A glutamate on a helix of the target, a bacterial DUF1844 domain-containing protein, sat at the heart of the binding site. The starting binder, a 115-residue nanobody, hydrogen-bonded to it from both CDR1 and CDR2. Around it lay a hydrophobic patch and a run of charged helical side chains.

Target sequence: MLASAEEVGVSARPEISFNALVVSLATSAAVHLGDVVDSSSGKRQSPNIEAAGHMLDLLVVLADKTKGNLTPGEEVFLTRVLKELRMRYAEACNSGGSATP

Starting nanobody: QVQLVESGGALVQPGGSLRLSCAASGFDFDIASFRWYRQAPGKEREWVAGMLGALNLPSYEDSVKGRFTISRDDARNTVYLQMNSLKPEDTAVYYCNVYAGSNYWGQGTQVTVSS

Structure prediction before any mutation:
């Protein structure tokens, strides 16, 4: 029968960790919420609730799909990030899409 | 009950340094997003710096980058704003802010930079 497909080469370096993936998505959400400066402009953006919500939804999908397959440290980190961003999202929605003074 | 108490504001000469403190209590400090705002006379309150709690990610308004540093001391439940190379335009009341179900503000601390 067919040989294994295990001839894939060495993975790219440096390796992206799970927490690095979480940071990437969470930072994008935070930029859309106006909590972090946009790297391309160097300035805080006006909040974009739709885009922030989309990034949060991606994190929720990530949490659901990885359930039971995270280290304790990874699970704690993802849980804290989601809790913080949900709180910030709620604040932004209540303020009409702007970070409160 | 959430409390934020700023301190460290003073009169300094241009080029001087100050460190502001914000002592915080009554919420989960580890995941709180802290911000510093300032308000100069006759102007609207403006964002200066922020730090996401879980991500430990600082961010700065463009005019203070490289001069101001936000930091936190989890053991003391305190957030700091180190201000270096101070300019007259940095003169303002500085406010600590956190969102914990509602927005909470400290009383403010006056920073005056004049020759």
């Amino acid at each position: 029968m067919l040989a294994s497909a295990e001839e894939v080469g060495v993975s790219a370096r440096p390796e992206i960790s799970f927490n690095a993936l979480v940071v990437s998505l969470a930072t994008s959400a935070a930029v859309h919420l106006g909590d972090v400066v946009d790297s391309s402009s160097g300035k805080r953006q006006s909040p974009n609730i739709e885009a922030a919500g989309h990034m949060l939804d991606l994190l929720v999908v990530l949490a659901d799909k990885t359930k039971g397959n995270l280290t304790p440290g990874e699970e704690v980190f993802l849980t804290r990030v989601l809790k913080e961003l949900r709180m910030r999202y709620a604040e932004a929605c209540n303020s009409g899409g702007s970070a409160t003074p | 009950q959430v409390q934020l108490v700023e301190s460290g504001g003073a009169l300094v000469q241009p080029g001087g340094s100050l460190r502001l403190s914000c002592a915080a209590s009554g919420f989960d400090f580890d995941i709180a997003s802290f911000r510093w705002y300032r308000q100069a006379p006759g102007k609207e309150r403006e964002w200066v710096a922020g730090m996401l709690g879980a991500l430990n990610l600082p961010s700065y308004e463009d005019s203070v980058k490289g001069r101001f540093t936000i930091s936190r001391d989890d053991a003391r439940n305190t957030v700091y704003l180190q201000m270096n190379s101070l300019k007259p335009e940095d003169t303002a009341v500085y406010y600590c802010n956190v969102y914990a179900g509602s927005n909470y503000w400290g009383q403010g601390t006056q920073v005056t930079v004049s020759s």

That glutamate was target E84, with each chain numbered sequentially rather than by an antibody scheme. All structures and binding effects here were computed, and none was measured. Each variant was built on the best design so far, called the working design.

## Variant 1: L55F

Binder L55, in CDR2, lay against the hydrophobic patch of target V23, A26, F77 and V81. Following L55F, the complex showed essentially unchanged predicted binding. Phenylalanine touched the same residues, suggesting that the patch accepted either nonpolar side chain. The swap was not kept.

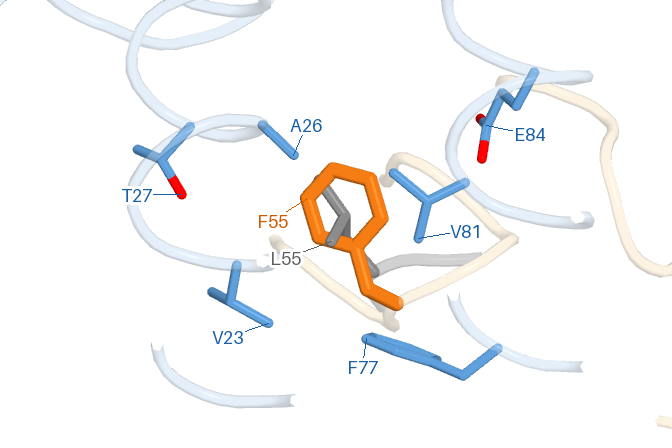
L55F, with the old side chain in gray, the new one in orange, and target residues including V23, A26, F77 and V81 in blue. In every panel, a dashed line is a polar contact in that particular model; only those that persist from model to model count as bonds in the text.

## Variant 2: Y99R

Binder Y99, in CDR3, rested on target M87 and E91. Computed binding for Y99R was weaker, and the swap was dropped. No reliable pose emerged. In this background, arginine may not have made up for the lost packing of the ring.

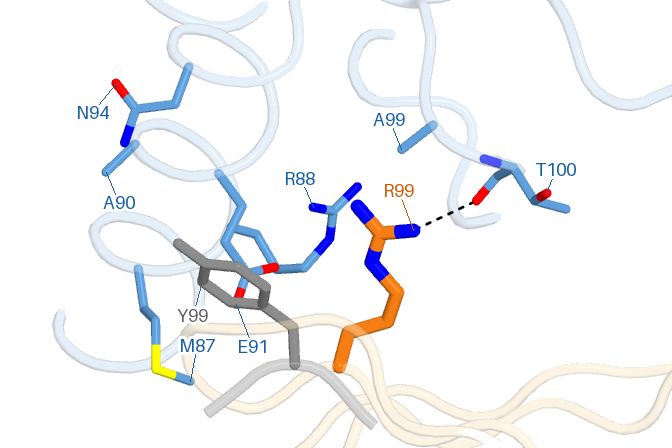
Y99R beside target M87, R88 and E91.

## Variant 3: L52I/A54V

In CDR2, binder L52 touched target D35 and E84, while binder A54 nestled against target R80, V81 and E84, with a backbone hydrogen bond to E84. In predicted binding, L52I/A54V was a step backward from the working design. Its placement was uncertain. Branching close to the backbone may have crowded the loop, though neither swap was tested alone.

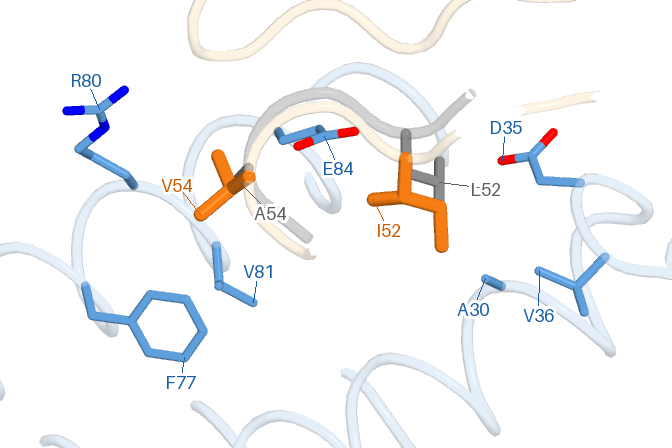
L52I/A54V among target D35, R80, V81 and E84.

## Variant 4: L55I/S59L/N97K

Binder L55 covered the hydrophobic patch, binder S59 in CDR2 hydrogen-bonded to the backbone of target V37, and binder N97 in CDR3 had no consistent partner. Of the two, the working design and L55I/S59L/N97K, the better predicted binder was the working design, by far. The variant could not be placed reliably. Leucine lacks serine's hydroxyl, one possible cause among these swaps.

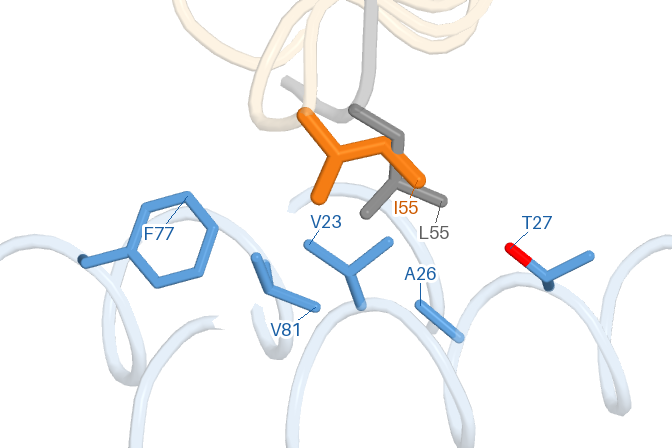
L55I near target V23, A26, F77 and V81.

## Variant 5: I31N/Y99V/N103T

Binder I31, in CDR1, leaned on target R80 and K83. In CDR3, Y99 touched target M87 and E91, and binder N103 hydrogen-bonded to E91. With I31N/Y99V/N103T in place, the nanobody was expected to bind far worse. Its pose was unresolved, but changing supports in both loops may have removed too much packing at once.

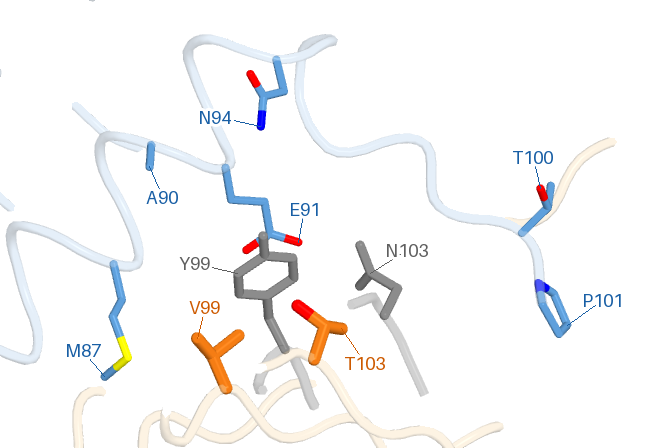
Y99V/N103T beside target M87, E91 and T100.

## Variant 6: S59T/N97G/Y99E

Binder S59 held the backbone of target V37, binder N97 made no lasting contact, and binder Y99 met target M87 and E91. Following S59T/N97G/Y99E, the modelled complex showed greatly impaired binding. With no dependable pose, causes stayed speculative: the new glutamate might have repelled target E91, or glycine might have loosened CDR3. The starting sequence remained the working design.

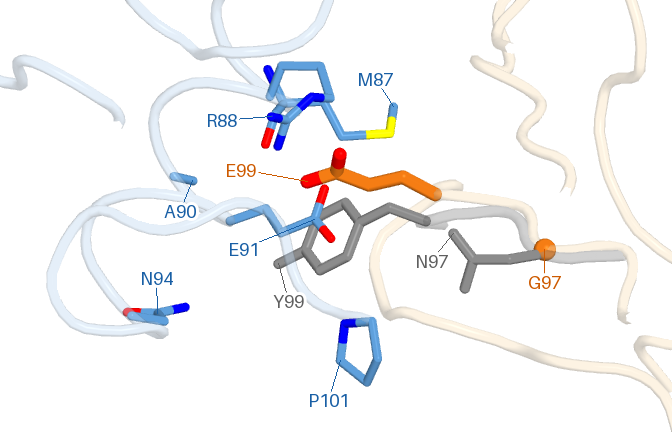
N97G/Y99E laid onto the earlier design's pose, near target M87, R88 and E91.

## Variant 7: S33T

Binder S33, in CDR1, hydrogen-bonded to target E84. Computed binding for S33T was far tighter, and this became the working design.

Threonine kept the bond and also pressed against target R88. Elsewhere, binder D30 gained packing with target R80, and binder Y99 reached target R88 and hydrogen-bonded to the backbone of target M87. Threonine retains serine's hydroxyl and adds a methyl group, which probably filled a small gap and steadied the neighbouring contacts.

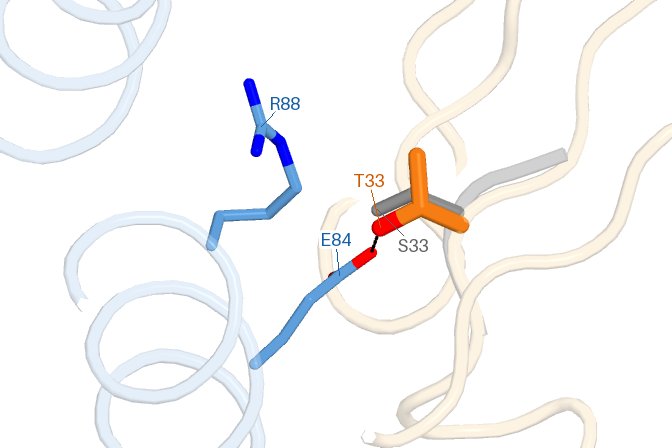
S33T with target E84 and R88.

## Variant 8: T33Y/S59I/N103I

Binder T33 engaged target E84 and R88, binder S59 touched target V36 and bonded to the V37 backbone, and binder N103 bonded to target E91. In predicted binding, T33Y/S59I/N103I was a large step backward. No trustworthy pose was found. Each swap replaced a compact hydrogen-bonding residue with a bulkier or nonpolar one, so any could have contributed.

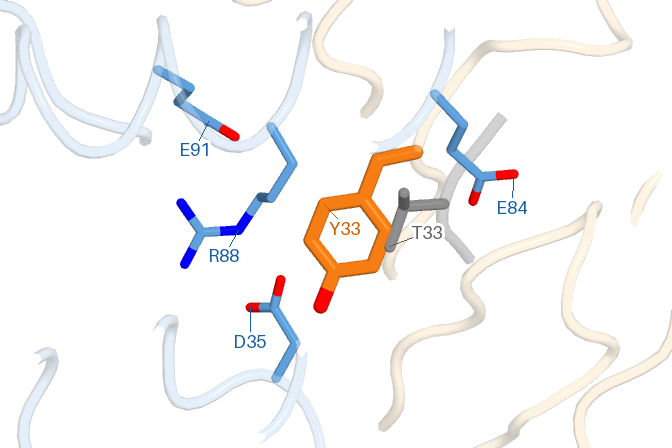
T33Y near target D35, E84, R88 and E91.

## Variant 9: T33Y/G53V/N56S

Binder T33 and the backbone of binder G53 both bonded to target E84, while N56, in CDR2, had no regular partner. Between the working design and T33Y/G53V/N56S, the prediction strongly favored the working design. The variant's position was uncertain. Tyrosine, shared with the previous variant, may have been too large beside E84, but it was never tested alone.

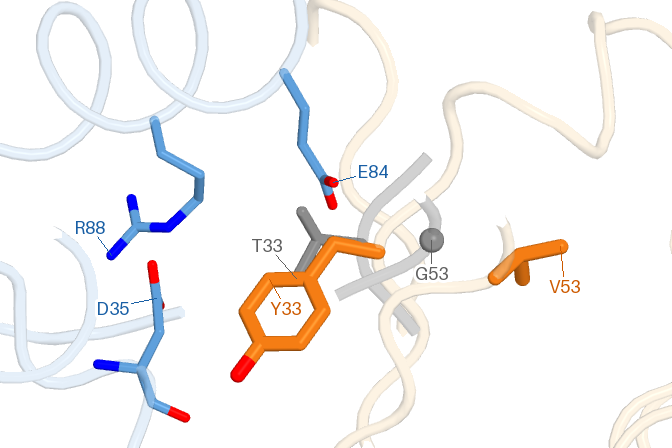
T33Y/G53V laid onto the earlier design's pose, with target D35, E84 and R88.

## Variant 10: G53M/L55F

Binder G53 offered its backbone to target E84, and binder L55 lay on target V23, A26, F77 and V81. With G53M/L55F in place, the nanobody was expected to bind better, and both swaps entered the working design.

M53 kept the backbone bond, while F55 traded target V23 for L85. Binder T33 added a backbone bond to E84 and binder L52 reached target A30, though binder Y99 lost its bond to target M87. L55F alone had been neutral in the starting background, so methionine may have helped reseat the loop, but the credit could not be divided.

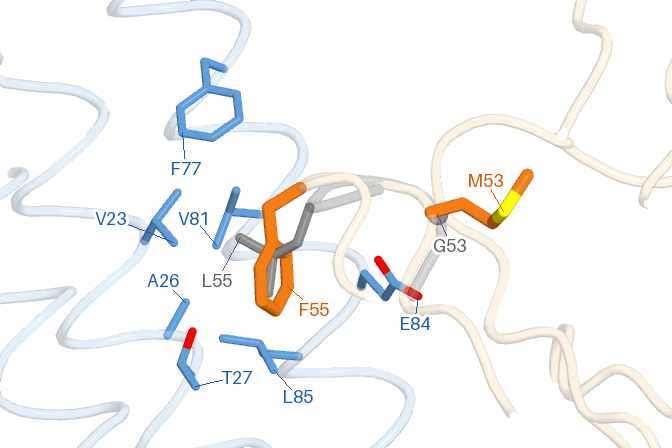
G53M/L55F among target A26, F77, V81, E84 and L85.

## Variant 11: I31N

Binder I31 rested against target R80 and K83. Following I31N, the complex showed impaired predicted binding. Asparagine kept those contacts and bonded to the R80 backbone, and binder D28 gained a salt bridge with K83. However, binder T33 lost its backbone bond to target E84, and binder A54 left target V81. These central losses probably outweighed the new polar contacts.

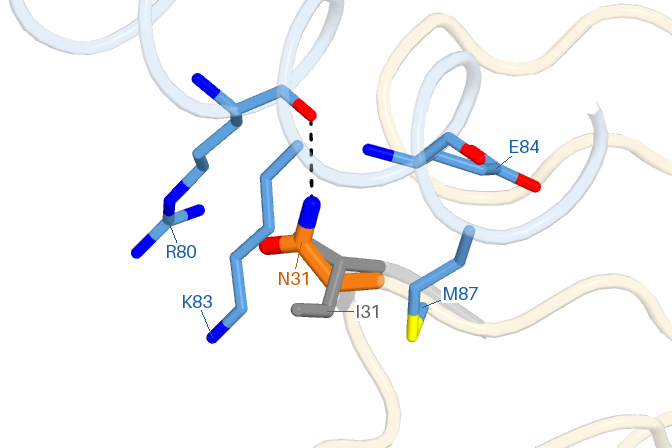
I31N beside target R80, K83, E84 and M87.

## Variant 12: I31S/Y99T

Binder I31 touched target R80 and K83, and binder Y99 touched target M87 and E91. Computed binding for I31S/Y99T was about the same, so the working design stood. S31 retained only K83, which also formed a salt bridge with binder D28. Binder T99 met target R88 and E91 and hydrogen-bonded to the latter. New polar contacts may have offset the lost bulk.

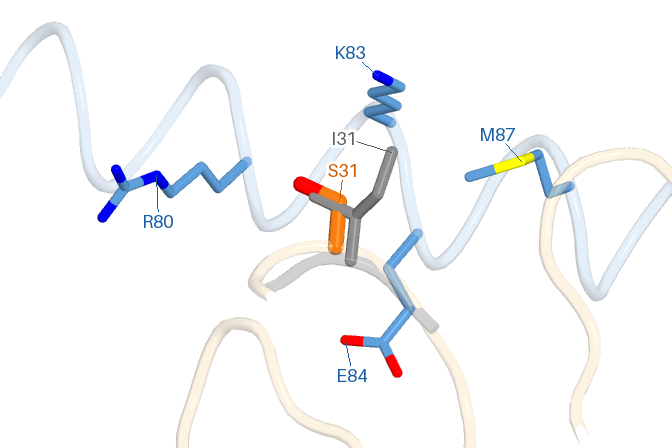
I31S near target R80, K83, E84 and M87.

## Variant 13: I31V

This swap trimmed a carbon from binder I31, where it met target R80 and K83. In predicted binding, I31V was neither a gain nor a loss, and the working design stayed. Valine held both partners and added target M87, while binder D28 paired with K83. The extra carbon appeared dispensable.

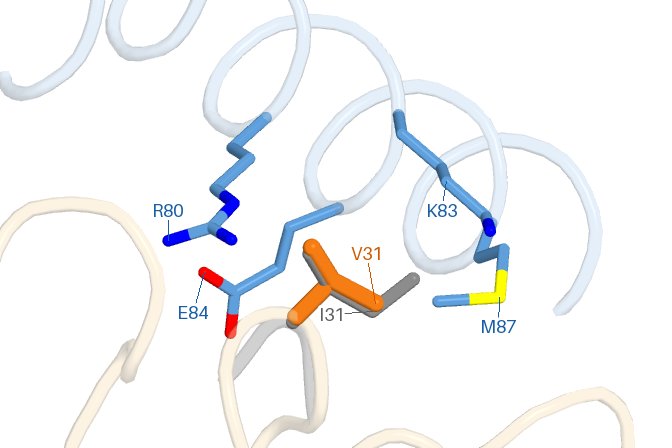
I31V with target R80, K83, E84 and M87.

## Variant 14: A32L

Binder A32, in CDR1, only grazed target E84. Of the two, the working design and A32L, the working design was much the better predicted binder. Leucine likewise just brushed E84, and binder L52 lost target A30. The contacts did not explain so large a drop, though added bulk may have strained the binder's own loops.

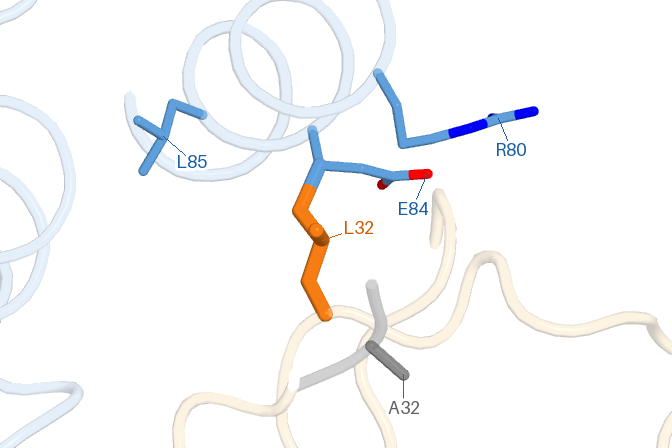
A32L, with the old binder laid onto the new pose, near target R80, E84 and L85.

## Variant 15: T33N/L52V/S59L

Binder T33 engaged target E84 and R88, binder L52 spanned target A30, D35 and E84, and binder S59 held target V36 and V37. With T33N/L52V/S59L in place, the nanobody was expected to bind much worse. No clear pose formed. Altered geometry at E84, a shorter side chain at 52 and the missing hydroxyl at 59 were all plausible causes.

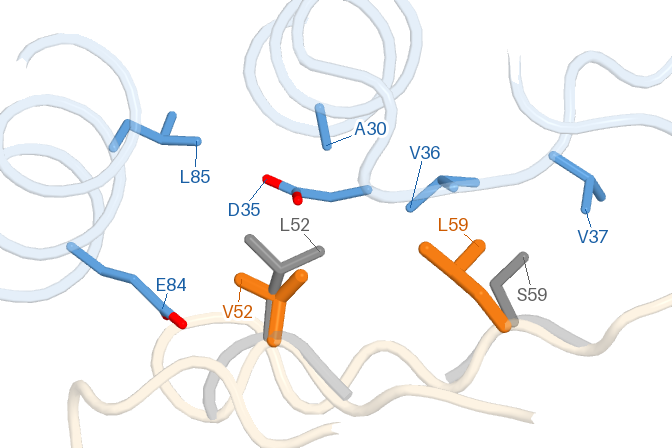
L52V/S59L laid onto the earlier design's pose, among target A30, D35, V36, V37 and E84.

## Variant 16: T33L/S59Y

Binder T33 hydrogen-bonded to target E84, and binder S59 to the backbone of target V37. Following T33L/S59Y, the modelled complex showed severely impaired binding. The nanobody shifted, and neither new residue found a stable partner. Binder W47 lost target V37, and binder L52 lost target A30. The small hydroxyl residues had probably helped hold the binder in register.

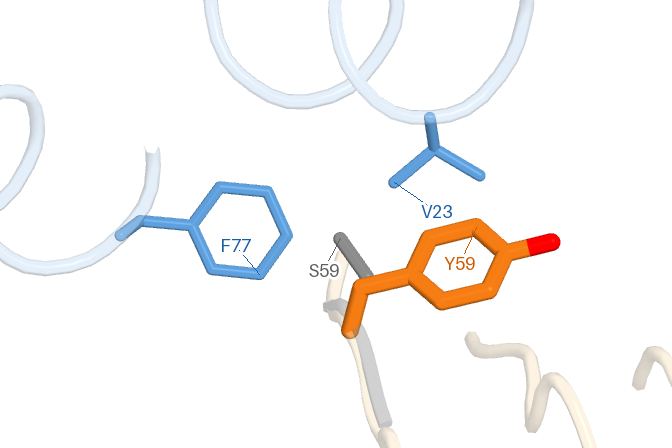
S59Y, with the old binder laid onto the new pose, and target V23 and F77.

## Variant 17: Y99R

Binder Y99 still lay on target M87 and E91, now in a design carrying S33T/G53M/L55F. Computed binding for Y99R was essentially unaltered, and the working design was retained. Arginine settled against the like-charged target R88, and binder R35 came near target R44. New backbone bonds from binder G101 and S102 to target E91 may have balanced that repulsion. The contrast with variant 2 suggested that the swap depended on its background.

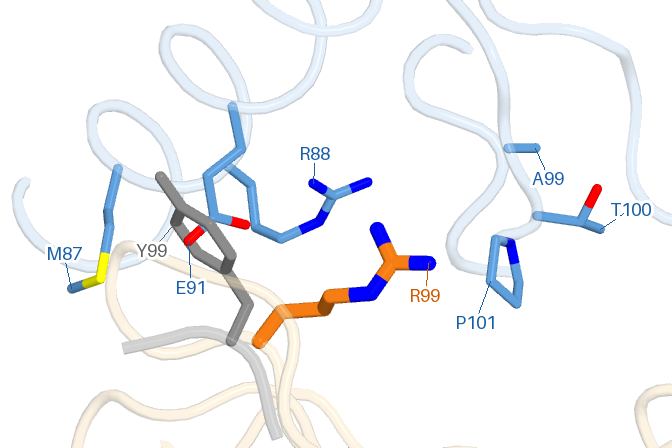
Y99R near target M87, R88, E91 and T100.

## Variant 18: I31V/Y99R/S102G

Binder I31 touched target R80 and K83, binder Y99 touched target M87 and E91, and S102, in CDR3, had no persistent contact. In predicted binding, I31V/Y99R/S102G was an improvement, and it became the working design.

V31 kept the old partners, and G102 found none. R99 still lay against target R88, but now formed a salt bridge with target E91 and a hydrogen bond with target T100, packing against both. Binder Y37 bonded to the backbone of target P101, although binder R35 approached target R44 and binder T33 lost its backbone bond to E84. Since I31V and Y99R had each been neutral on this background, glycine may have let CDR3 position the arginine better. S102G was never tested alone.

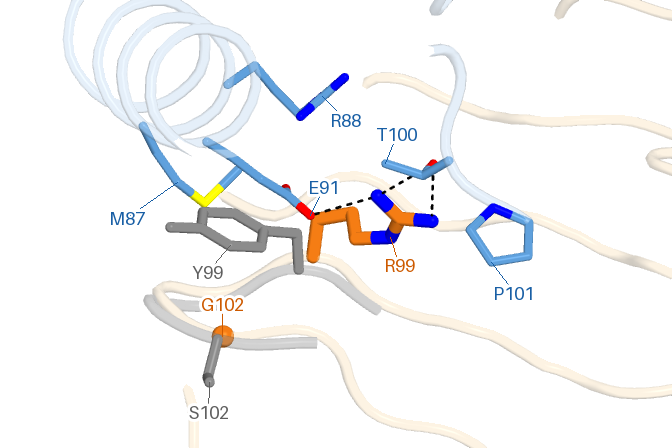
Y99R/S102G beside target R88, E91, T100 and P101.

## Variant 19: L52F

Binder L52 fitted among target A30, D35 and E84. Between the working design and L52F, the better predicted binder was the working design. Phenylalanine additionally reached target V36, L85 and R88, and binder T33 regained its backbone bond to E84, but binder R99 lost packing with target T100. The broader contact did not explain the decline; the ring may have overfilled the space.

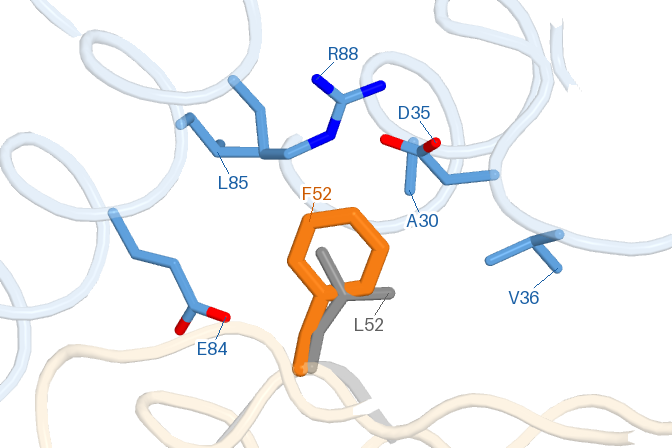
L52F among target A30, D35, V36, E84, L85 and R88.

## The final design

The best design overall was variant 18, carrying I31V/S33T/G53M/L55F/Y99R/S102G. It was predicted to bind far better than the start, with a confidently modelled interface.

Final sequence: QVQLVESGGALVQPGGSLRLSCAASGFDFDVATFRWYRQAPGKEREWVAGMLMAFNLPSYEDSVKGRFTISRDDARNTVYLQMNSLKPEDTAVYYCNVRAGGNYWGQGTQVTVSS

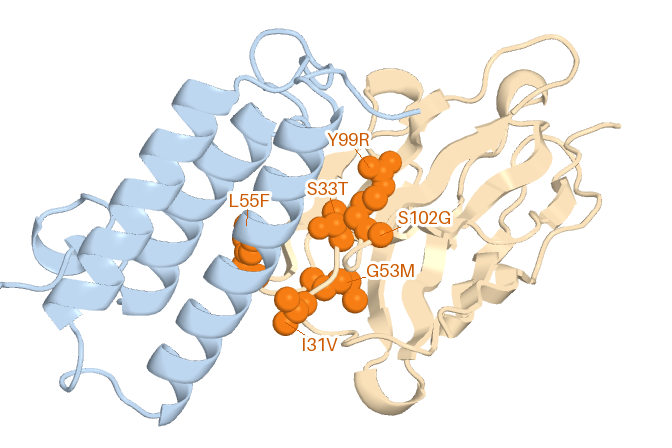
The whole final complex, with the target in pale blue, the binder in pale orange, and side chains that differ from the start as orange spheres.

## What the predictions favored

The predictions favored a binder that surrounded target E84 with hydrogen bonds, from a small hydroxyl side chain at binder position 33 and the backbone at 53 and 54. Threonine at 33, which also touched target R88, gave the only gain traced to a single swap. Nonpolar CDR2 residues suited the neighbouring surface: leucine at 52, alanine at 54, and methionine at 53 paired with phenylalanine at 55, whose ring covered target A26, F77, V81 and L85.

Farther out, binder D30 paired with target R80, and isoleucine or valine at 31 suited the aliphatic stems of target R80 and K83. Binder S59 and framework W47 held the target loop around V37. Arginine at binder position 99 was favored only alongside I31V and S102G, where it formed a salt bridge with target E91.

The predictions disfavored leucine at binder position 32, phenylalanine at 52 and asparagine at 31. Every variant that replaced T33 or S59 also fared far worse, although each carried several swaps. Extra contacts alone did not ensure better predicted binding, and a close fit around E84 appeared to matter more.